The starting design is a nanobody that sits across the helices and strands of an EthD domain-containing protein from an Acidobacteriota bacterium. All structures and changes in binding described here are computed, not measured.

Target sequence: MCYNHEKNNGGNIMYVIRNVFKCKPGKAKAAIDKFKAAHALMSDMNLGERILVDEVASFWTVVVEVTVDDLAAFGQAMQDRGSREDVQSAMSGYMDLVDSGYREVFRVA

Starting nanobody: EVQLVESGGGVVQPGGSLRLSCVASRILVSLVHMAWYRQTPGNQRDWLATILAPGFIEYADSVKGRFTVSRDNAKNTVYLQMNSLRPEDTALYYCRDMKDSYWGQGTLVTVSS

Co-folded model of the target and the binder:
């Protein structure tokens, strides 16, 4: 199933997915570069992601946000892409950059 | 009260294969960052593989090409397919929720002739 974010804003419930990454000191830029490279290989999904960094927050925090209308379909589509060898190569070395992380999912009121 | 339950461990000959499962409750595996680790007696847990919530995957060099992580959202399960097993892969294998360091109880893999 191919996810397309560009459609329809009438009547759909929307969710904001915030993936929070707690990077090692000085490694946030490198982590962002990996996320951008991986997302570029998935351009057919039209992710529309926003990458946020700490302005006044815990140091070395990177947040990758996407807004979706179907959590399960999006999750499956991302899993399908994430298993590709080119995407794995773009993410290689991630564990050297990030200590921990968590995800939050909000429903748009 | 996140719970992670590993299974699929056992005894296998060198060159053999096993598939480990990690069944999660009170979280959705499609929405969390999950990782596999292993531990031998007297040593720290060694990282093996990560599958991030967006679906990005990374492997430790020691297992790249032999191990494959995947997940099945309908069964709320993360898998570790282990091929070309070696005696040094003998360990207790754990899955982990990377947010709050929830760990399973582990499943034992023994590779011996």
């Amino acid at each position: 199933m191919c996810y397309n974010h560009e459609k329809n804003n009438g009547g759909n419930i929307m969710y904001v997915i915030r993936n929070v990454f707690k990077c090692k000191p000085g490694k946030a830029k490198a982590a962002i570069d990996k996320f951008k490279a991986a997302h570029a290989l998935m351009s057919d999904m039209n992710l529309g992601e926003r990458i946020l960094v700490d302005e006044v927050a815990s140091f070395w925090t990177v947040v990758v946000e996407v807004t979706v209308d179907d959590l399960a379909a999006f999750g499956q589509a991302m899993q399908d892409r994430g298993s590709r060898e080119d995407v794995q190569s773009a993410m290689s070395g991630y564990m050297d950059l990030v200590d921990s992380g968590y995800r939050e999912v909000f429903r748009v009121a | 009260e996140v719970q992670l339950v590993e299974s699929g461990g056992g005894v296998v000959q060198p060159g053999g294969s096993l598939r480990l499962s990690c069944v999660a409750s009170r979280i959705l595996v499609s929405l969390v960052h999950m990782a596999w680790y292993r531990q031998t007696p007297g040593n720290q847990r060694d990282w093996l593989a990560t599958i991030l919530a967006p679906g990005f995957i990374e492997y430790a060099d020691s297992v790249k090409g032999r191990f494959t992580v995947s997940r099945d959202n309908a069964k709320n399960t993360v898998y570790l397919q282990m091929n070309s097993l070696r005696p040094e892969d003998t360990a207790l294998y754990y899955c982990r929720d990377m947010k709050d360091s929830y760990w399973g109880q582990g499943t034992l893999v023994t590779v011996s002739s």

Numbering is sequential along each chain and follows no antibody scheme. The binder's CDR2 supplies most of the interface: its Phe56 lies among the target's Ala38, His39, Met42, Met78, Val87 and Met91, and its Glu58 hydrogen-bonds to the target backbone from Gly93 to Met95. CDR1 and CDR3 meet the target strand around Tyr102.

## Mutant 1: G55N, I57S

In the starting design, Gly55 grazes target Met78, Gln79 and Gly82, and Ile57 rests against target Gly82, Ser83 and Gln88. Predicted affinity is essentially unchanged, so the start remains the current lead. Asn55 meets target Gln79 and Ser57 makes a backbone hydrogen bond to target Gln88, but binder Phe56 loses target Ala38 and Met42. Gains and losses may cancel.

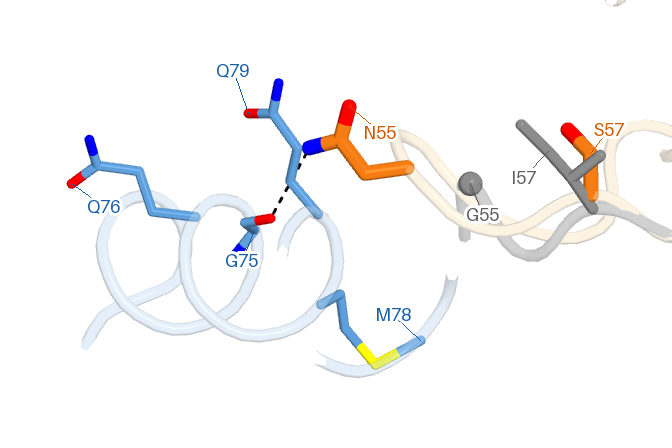
G55N and I57S near target Gly75, Gln76, Met78 and Gln79, with the old binder superposed on the new pose, old side chains gray, new ones orange and target residues blue. These views use one predicted model apiece and draw its polar contacts as dashes; the text counts only contacts that most of the models share.

## Mutant 2: T50D, A53I

Binder Thr50 contacts target Met95, and Ala53 contacts target Arg103. Predicted affinity decreases, and no reliable pose emerges. A carboxylate beside the nonpolar methionine may be costly, or isoleucine may crowd the arginine.

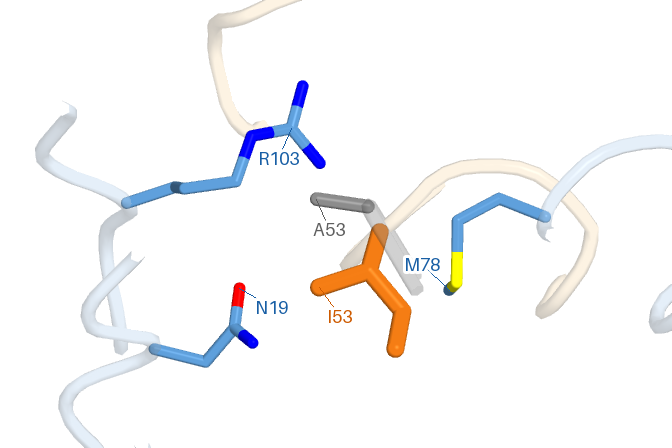
A53I with target Asn19, Met78 and Arg103.

## Mutant 3: H33K, F56Y

Binder His33 lies against target Phe21 and Gly101, while Phe56 fills the pocket between the target's helices. The pair is expected to reduce affinity. The binder's placement is uncertain, but both substitutions plausibly bring charge or polarity into nonpolar surroundings.

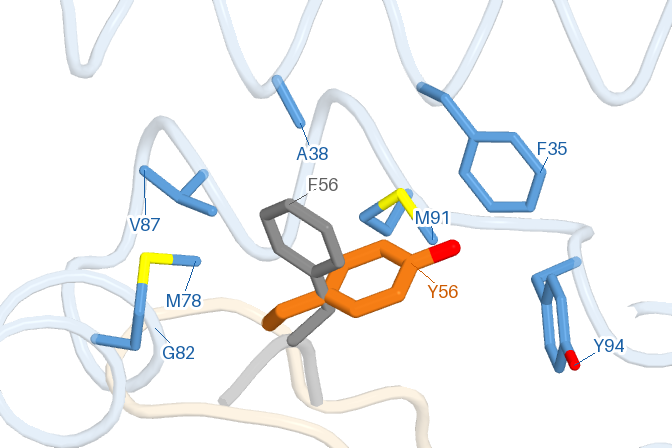
F56Y, superposed on the earlier pose, among target Phe35, Ala38, Met78, Val87 and Met91.

## Mutant 4: H33D, E58D

The binder's His33, beside target Phe21 and Gly101, becomes acidic, and its Glu58, spanning target Ser92 to Met95, shortens by a methylene. Predicted affinity rises sharply, and this mutant becomes the current lead.

Asp33 hydrogen-bonds to target Tyr94 and pairs backbone to backbone with target Gly101. Asp58 keeps the bonds to the backbone of target Gly93, Tyr94 and Met95, at a helix start where free amide groups typically welcome a carboxylate. The new bonds may explain the gain, though neither substitution is tested alone.

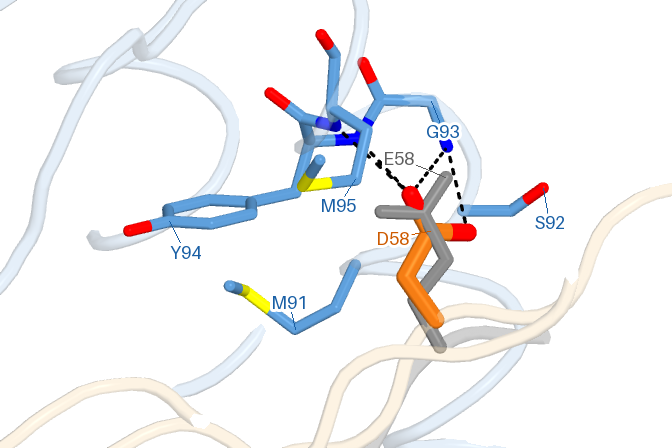
E58D beside the target stretch from Met91 to Met95.

## Mutant 5: L31T, A53G

Binder Leu31 both leans on target Arg103 and pairs with its backbone, and binder Ala53 brushes the same residue. Predicted affinity falls steeply, leaving no dependable model of the complex. The smaller residues may withdraw support from this strand contact.

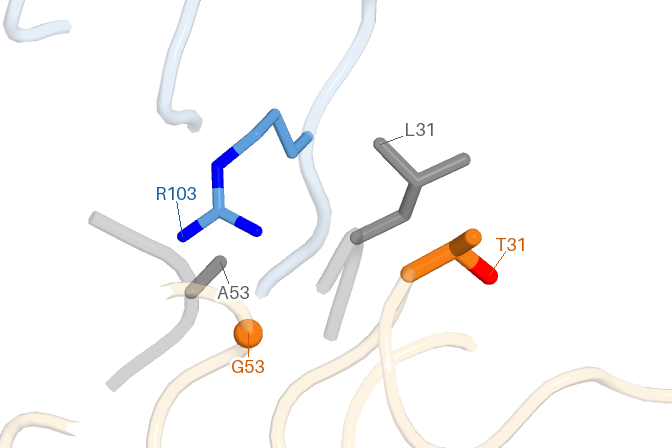
L31T and A53G around target Arg103.

## Mutant 6: L52I, I57L, M98G

In the binder, Leu52 rests on target Tyr94, Ile57 skims the target helices around Gln88, and Met98 meets target Met95. A large decrease in predicted affinity follows. Ile52 and Leu57 keep much the same contacts, whereas Gly98 loses target Met95. Removing that side chain and loosening CDR3 is a plausible cause, though not an isolated one.

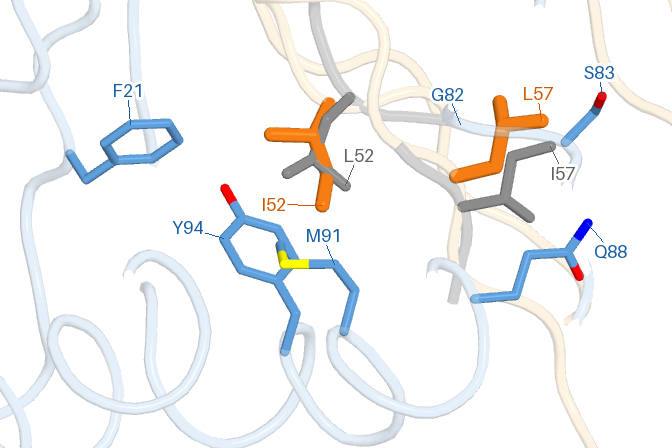
L52I and I57L with target Phe21, Gln88, Met91 and Tyr94.

## Mutant 7: L52I, P54S, M98G

Binder Leu52, Pro54 and Met98 touch target Tyr94, Asn19 and Met95, respectively. These substitutions are expected to reduce affinity greatly, and the binder cannot be placed with confidence. Suspicion falls on L52I and M98G, both shared with the previous mutant.

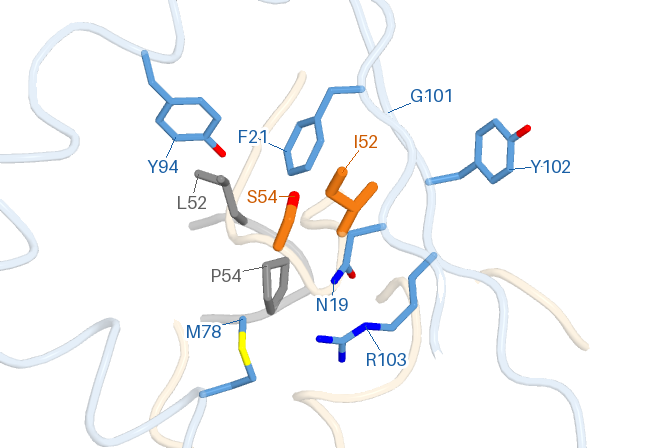
P54S and L52I near target Asn19, Phe21, Tyr94 and Arg103.

## Mutant 8: P54S, I57L, S101G

Binder Pro54 sits against target Asn19, Ile57 only skims target Gln88 and its neighbours, and binder Ser101 has no stable contact. Predicted affinity increases, and all three substitutions join H33D and E58D in the current lead.

Leu57 settles onto target Gln88, Ser54 makes only light contact, and binder Gly101 stays free. The binder's Ala53 and Phe56 gain target Arg103 and His39, respectively, and its Lys64 hydrogen-bonds to target Ser92, suggesting that CDR2 seats better. P54S and I57L are thus unlikely to explain the two preceding losses by themselves.

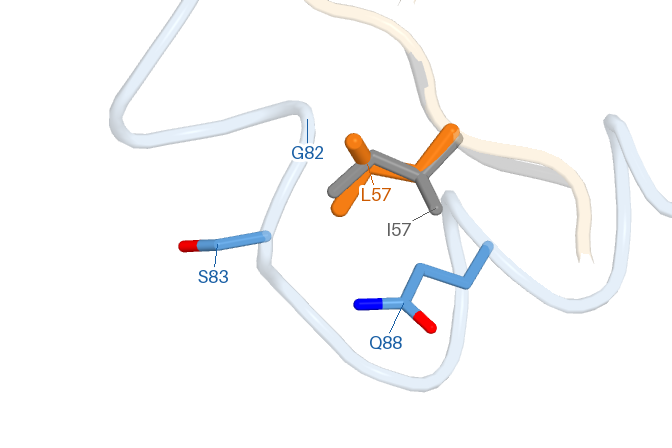
I57L beside target Gly82, Ser83 and Gln88.

## Mutant 9: S30R, V32L, S54T

Binder Ser30 grazes target Arg103, Val32 rests on target Tyr102, and Ser54 lightly touches target Asn19, Met78 and Arg103. Predicted affinity decreases markedly. Thr54 engages target Met78 and the Gln79 backbone, but Arg30 and Leu32 find no steady partner, and binder Leu57 leaves target Gln88. Added bulk may displace CDR1 from the strand.

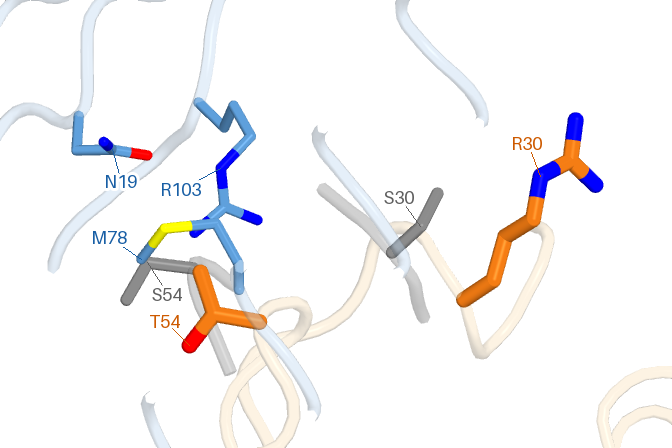
S54T and S30R with target Asn19, Met78 and Arg103.

## Mutant 10: D33H, T50E, M98N

Binder Asp33 bonds to target Tyr94 and Gly101, Thr50 touches target Met95, and Met98 makes a backbone hydrogen bond to target Ser100. The result is a steep fall in predicted affinity, without a trustworthy pose. Losing the aspartate may matter, as may placing an acid at position 50, as in mutant 2.

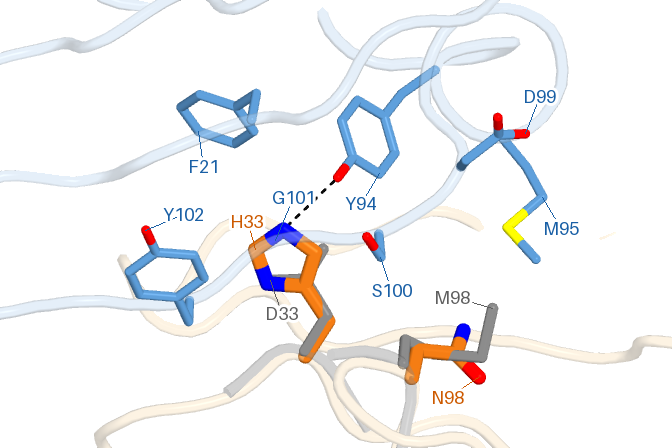
D33H and M98N among target Phe21, Tyr94, Met95, Ser100 and Gly101.

## Mutant 11: S30A, G55R

Binder Ser30 and Gly55 make glancing contact with target Arg103 and Gly82, respectively. Predicted affinity falls far below that of the current lead, and the binding mode is unresolved. Such faint contacts do not explain the loss, although arginine may be too large for the CDR2 turn.

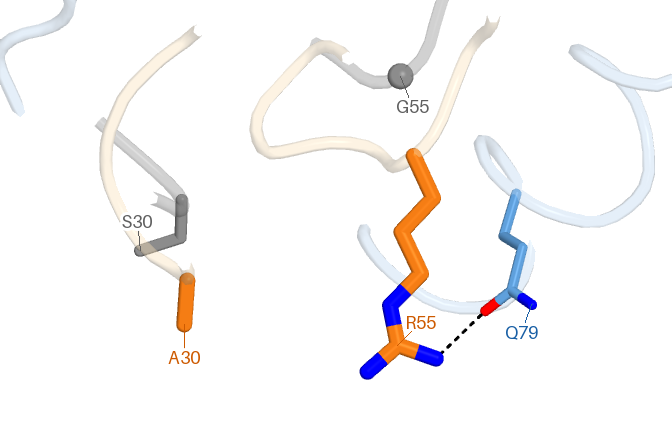
G55R and S30A, shown with target Gln79.

## Mutant 12: S30F, F56H

Binder Ser30 lies at the fringe of target Arg103, whereas Phe56 is enclosed by the target's methionine-rich pocket. This combination is expected to reduce affinity substantially. No convincing complex is obtained, but the smaller, more polar histidine probably suits the pocket poorly, and bulk at position 30 may add to the cost.

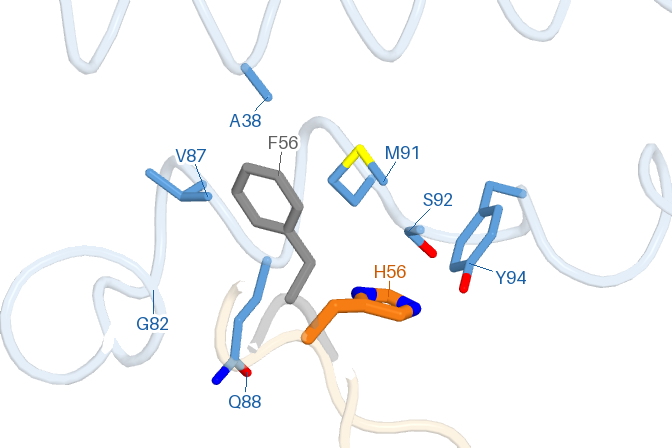
F56H among target Ala38, Val87, Met91 and Tyr94.

## Mutant 13: D58T, M98A

Binder Asp58 holds the target backbone from Gly93 to Met95, and Met98 has its backbone bond to target Ser100. Predicted affinity falls. Thr58 bonds instead to the backbone of target Met91, Ala98 retains only faint contacts, and binder Lys64 loses target Ser92. A hydroxyl seems an incomplete replacement for the carboxylate, though M98A may contribute.

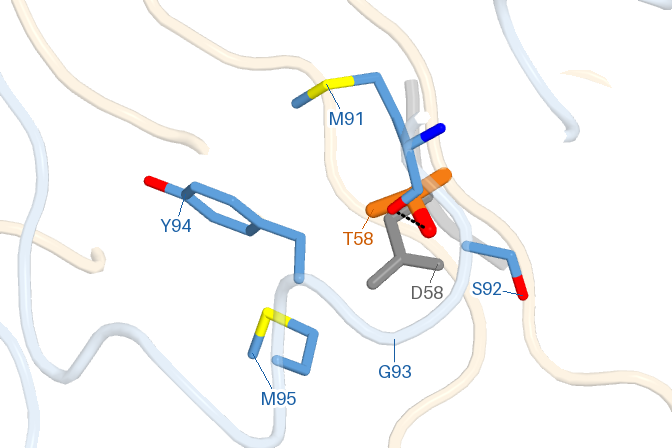
D58T alongside target Met91 to Met95.

## Mutant 14: L57I, K99R, G101S

Binder Leu57 contacts target Gln88, Lys99 lies on target Tyr102 with a backbone bond to target Ser100, and binder Gly101 has no steady partner. Predicted affinity decreases sharply. Ile57 only brushes target Gln88 and Met91. Arg99 keeps the tyrosine contact, but neither it nor binder Met98 bonds to target Ser100, which suggests a shifted CDR3.

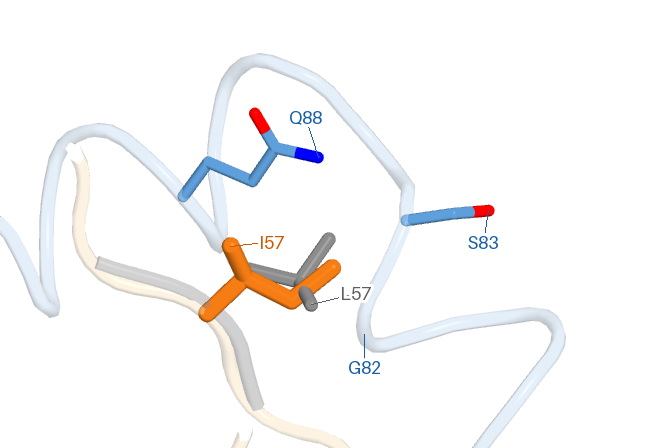
L57I next to target Gly82, Ser83 and Gln88.

## Mutant 15: L57T, K99S

Small hydroxyl-bearing residues replace binder Leu57, on target Gln88, and binder Lys99, on target Ser100 and Tyr102. The change is expected to reduce affinity greatly, and the pose is in doubt. Both positions probably lose useful aliphatic surface, although serine at 57 is tolerated in mutant 1, which points tentatively to K99S.

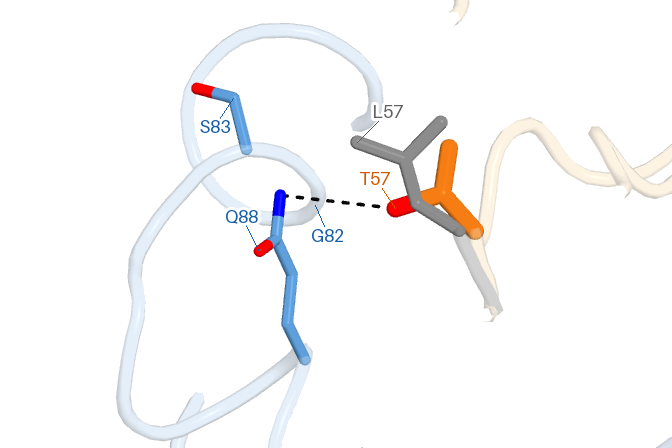
L57T with target Gly82, Ser83 and Gln88.

## Mutant 16: S54P, K99R, G101S

Binder Ser54 lies loosely near target Asn19, Lys99 engages target Ser100 and Tyr102, and binder Gly101 makes no lasting contact. There is a large fall in predicted affinity. Pro54 regains target Asn19, but binder Ala53 and Phe56 lose target Arg103 and His39. Arg99 stays on the tyrosine while the bonds to target Ser100 vanish, as in mutant 14, implicating the shared K99R and G101S.

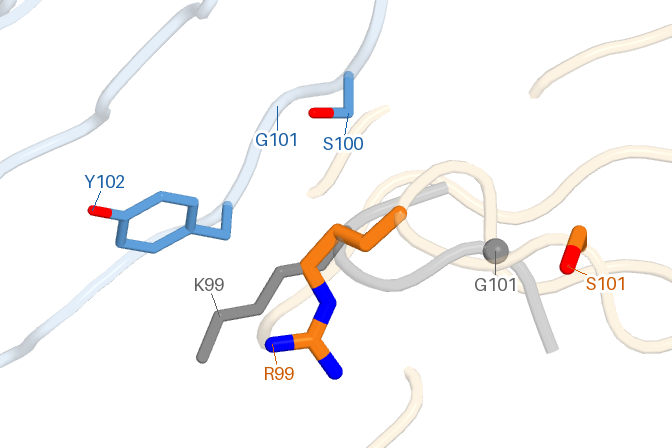
K99R and G101S with target Ser100, Gly101 and Tyr102.

## Mutant 17: S54V, Y59W

Binder Ser54 grazes target Asn19, Met78 and Arg103, and Tyr59 just reaches target Gln88. With these larger residues, predicted affinity decreases. Val54 meets target Met78, Trp59 finds no stable partner, and binder Leu57 and Lys64 lose target Gln88 and Ser92. Like threonine in mutant 9, a branched residue at 54 may gain a local contact at the expense of CDR2's overall fit.

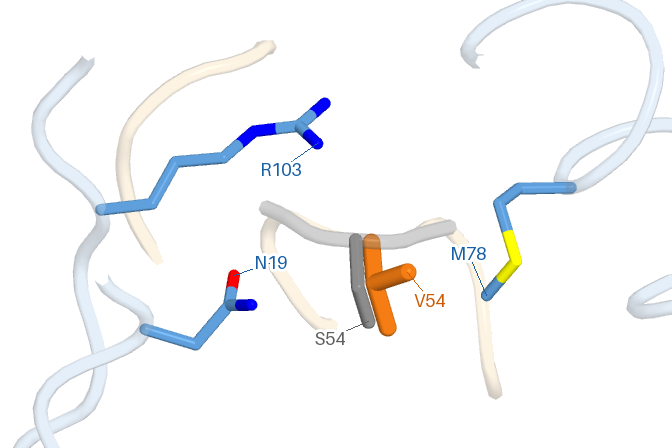
S54V near target Asn19, Met78 and Arg103.

## Mutant 18: D58Y, M98T, K99R

Binder Asp58 bonds to the target backbone from Gly93 to Met95, while binder Met98 and Lys99 hold target Ser100. Predicted affinity falls heavily, and the new contacts cannot be assigned reliably. Tyrosine is unlikely to reproduce the carboxylate's bonds, and the other substitutions may disturb CDR3.

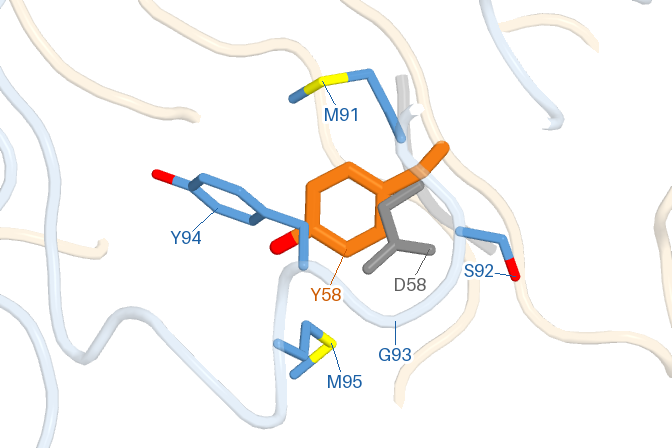
D58Y beside target Met91 to Met95.

## The final design and what the target favors

Mutant 8 is the best design overall. It carries H33D, P54S, I57L, E58D and S101G, with a confidently modelled interface and a predicted affinity far above that of the start.

Final nanobody: EVQLVESGGGVVQPGGSLRLSCVASRILVSLVDMAWYRQTPGNQRDWLATILASGFLDYADSVKGRFTVSRDNAKNTVYLQMNSLRPEDTALYYCRDMKDGYWGQGTLVTVSS

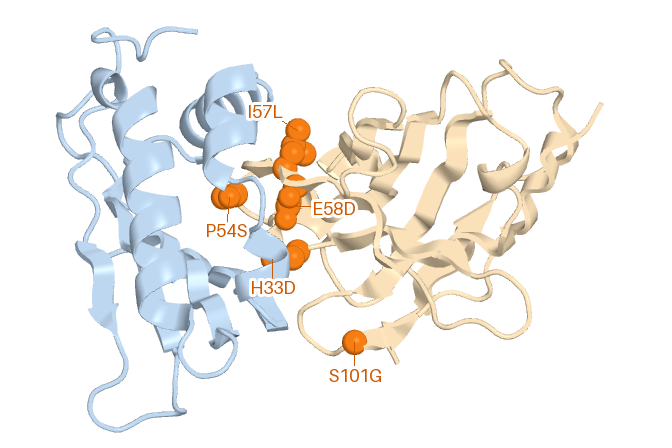
The final complex, with the target pale blue, the binder pale orange and side chains that differ from the start as orange spheres.

Because every mutant combines substitutions, preferences at single positions are inferences. The predictions favor a binder with phenylalanine at 56 for the target's nonpolar pocket, aspartate at 58 for the target backbone from Gly93 to Met95, and aspartate at 33 for target Tyr94. Along the target strand from Ser100 to Arg103, they favor keeping the binder's Leu31, Val32, Met98 and Lys99, which together supply backbone hydrogen bonds and aliphatic packing. Serine at 54, leucine at 57 and glycine at 101 are favored as a set.

The predictions disfavor designs with an acid at 50, a more polar ring at 56, no carboxylate at 58, a branched residue at 54, a smaller residue at 98 or a replacement for lysine at 99. Above all, they favor a binder that fills the pocket while keeping its hydrogen bonds to both the helix start and the strand.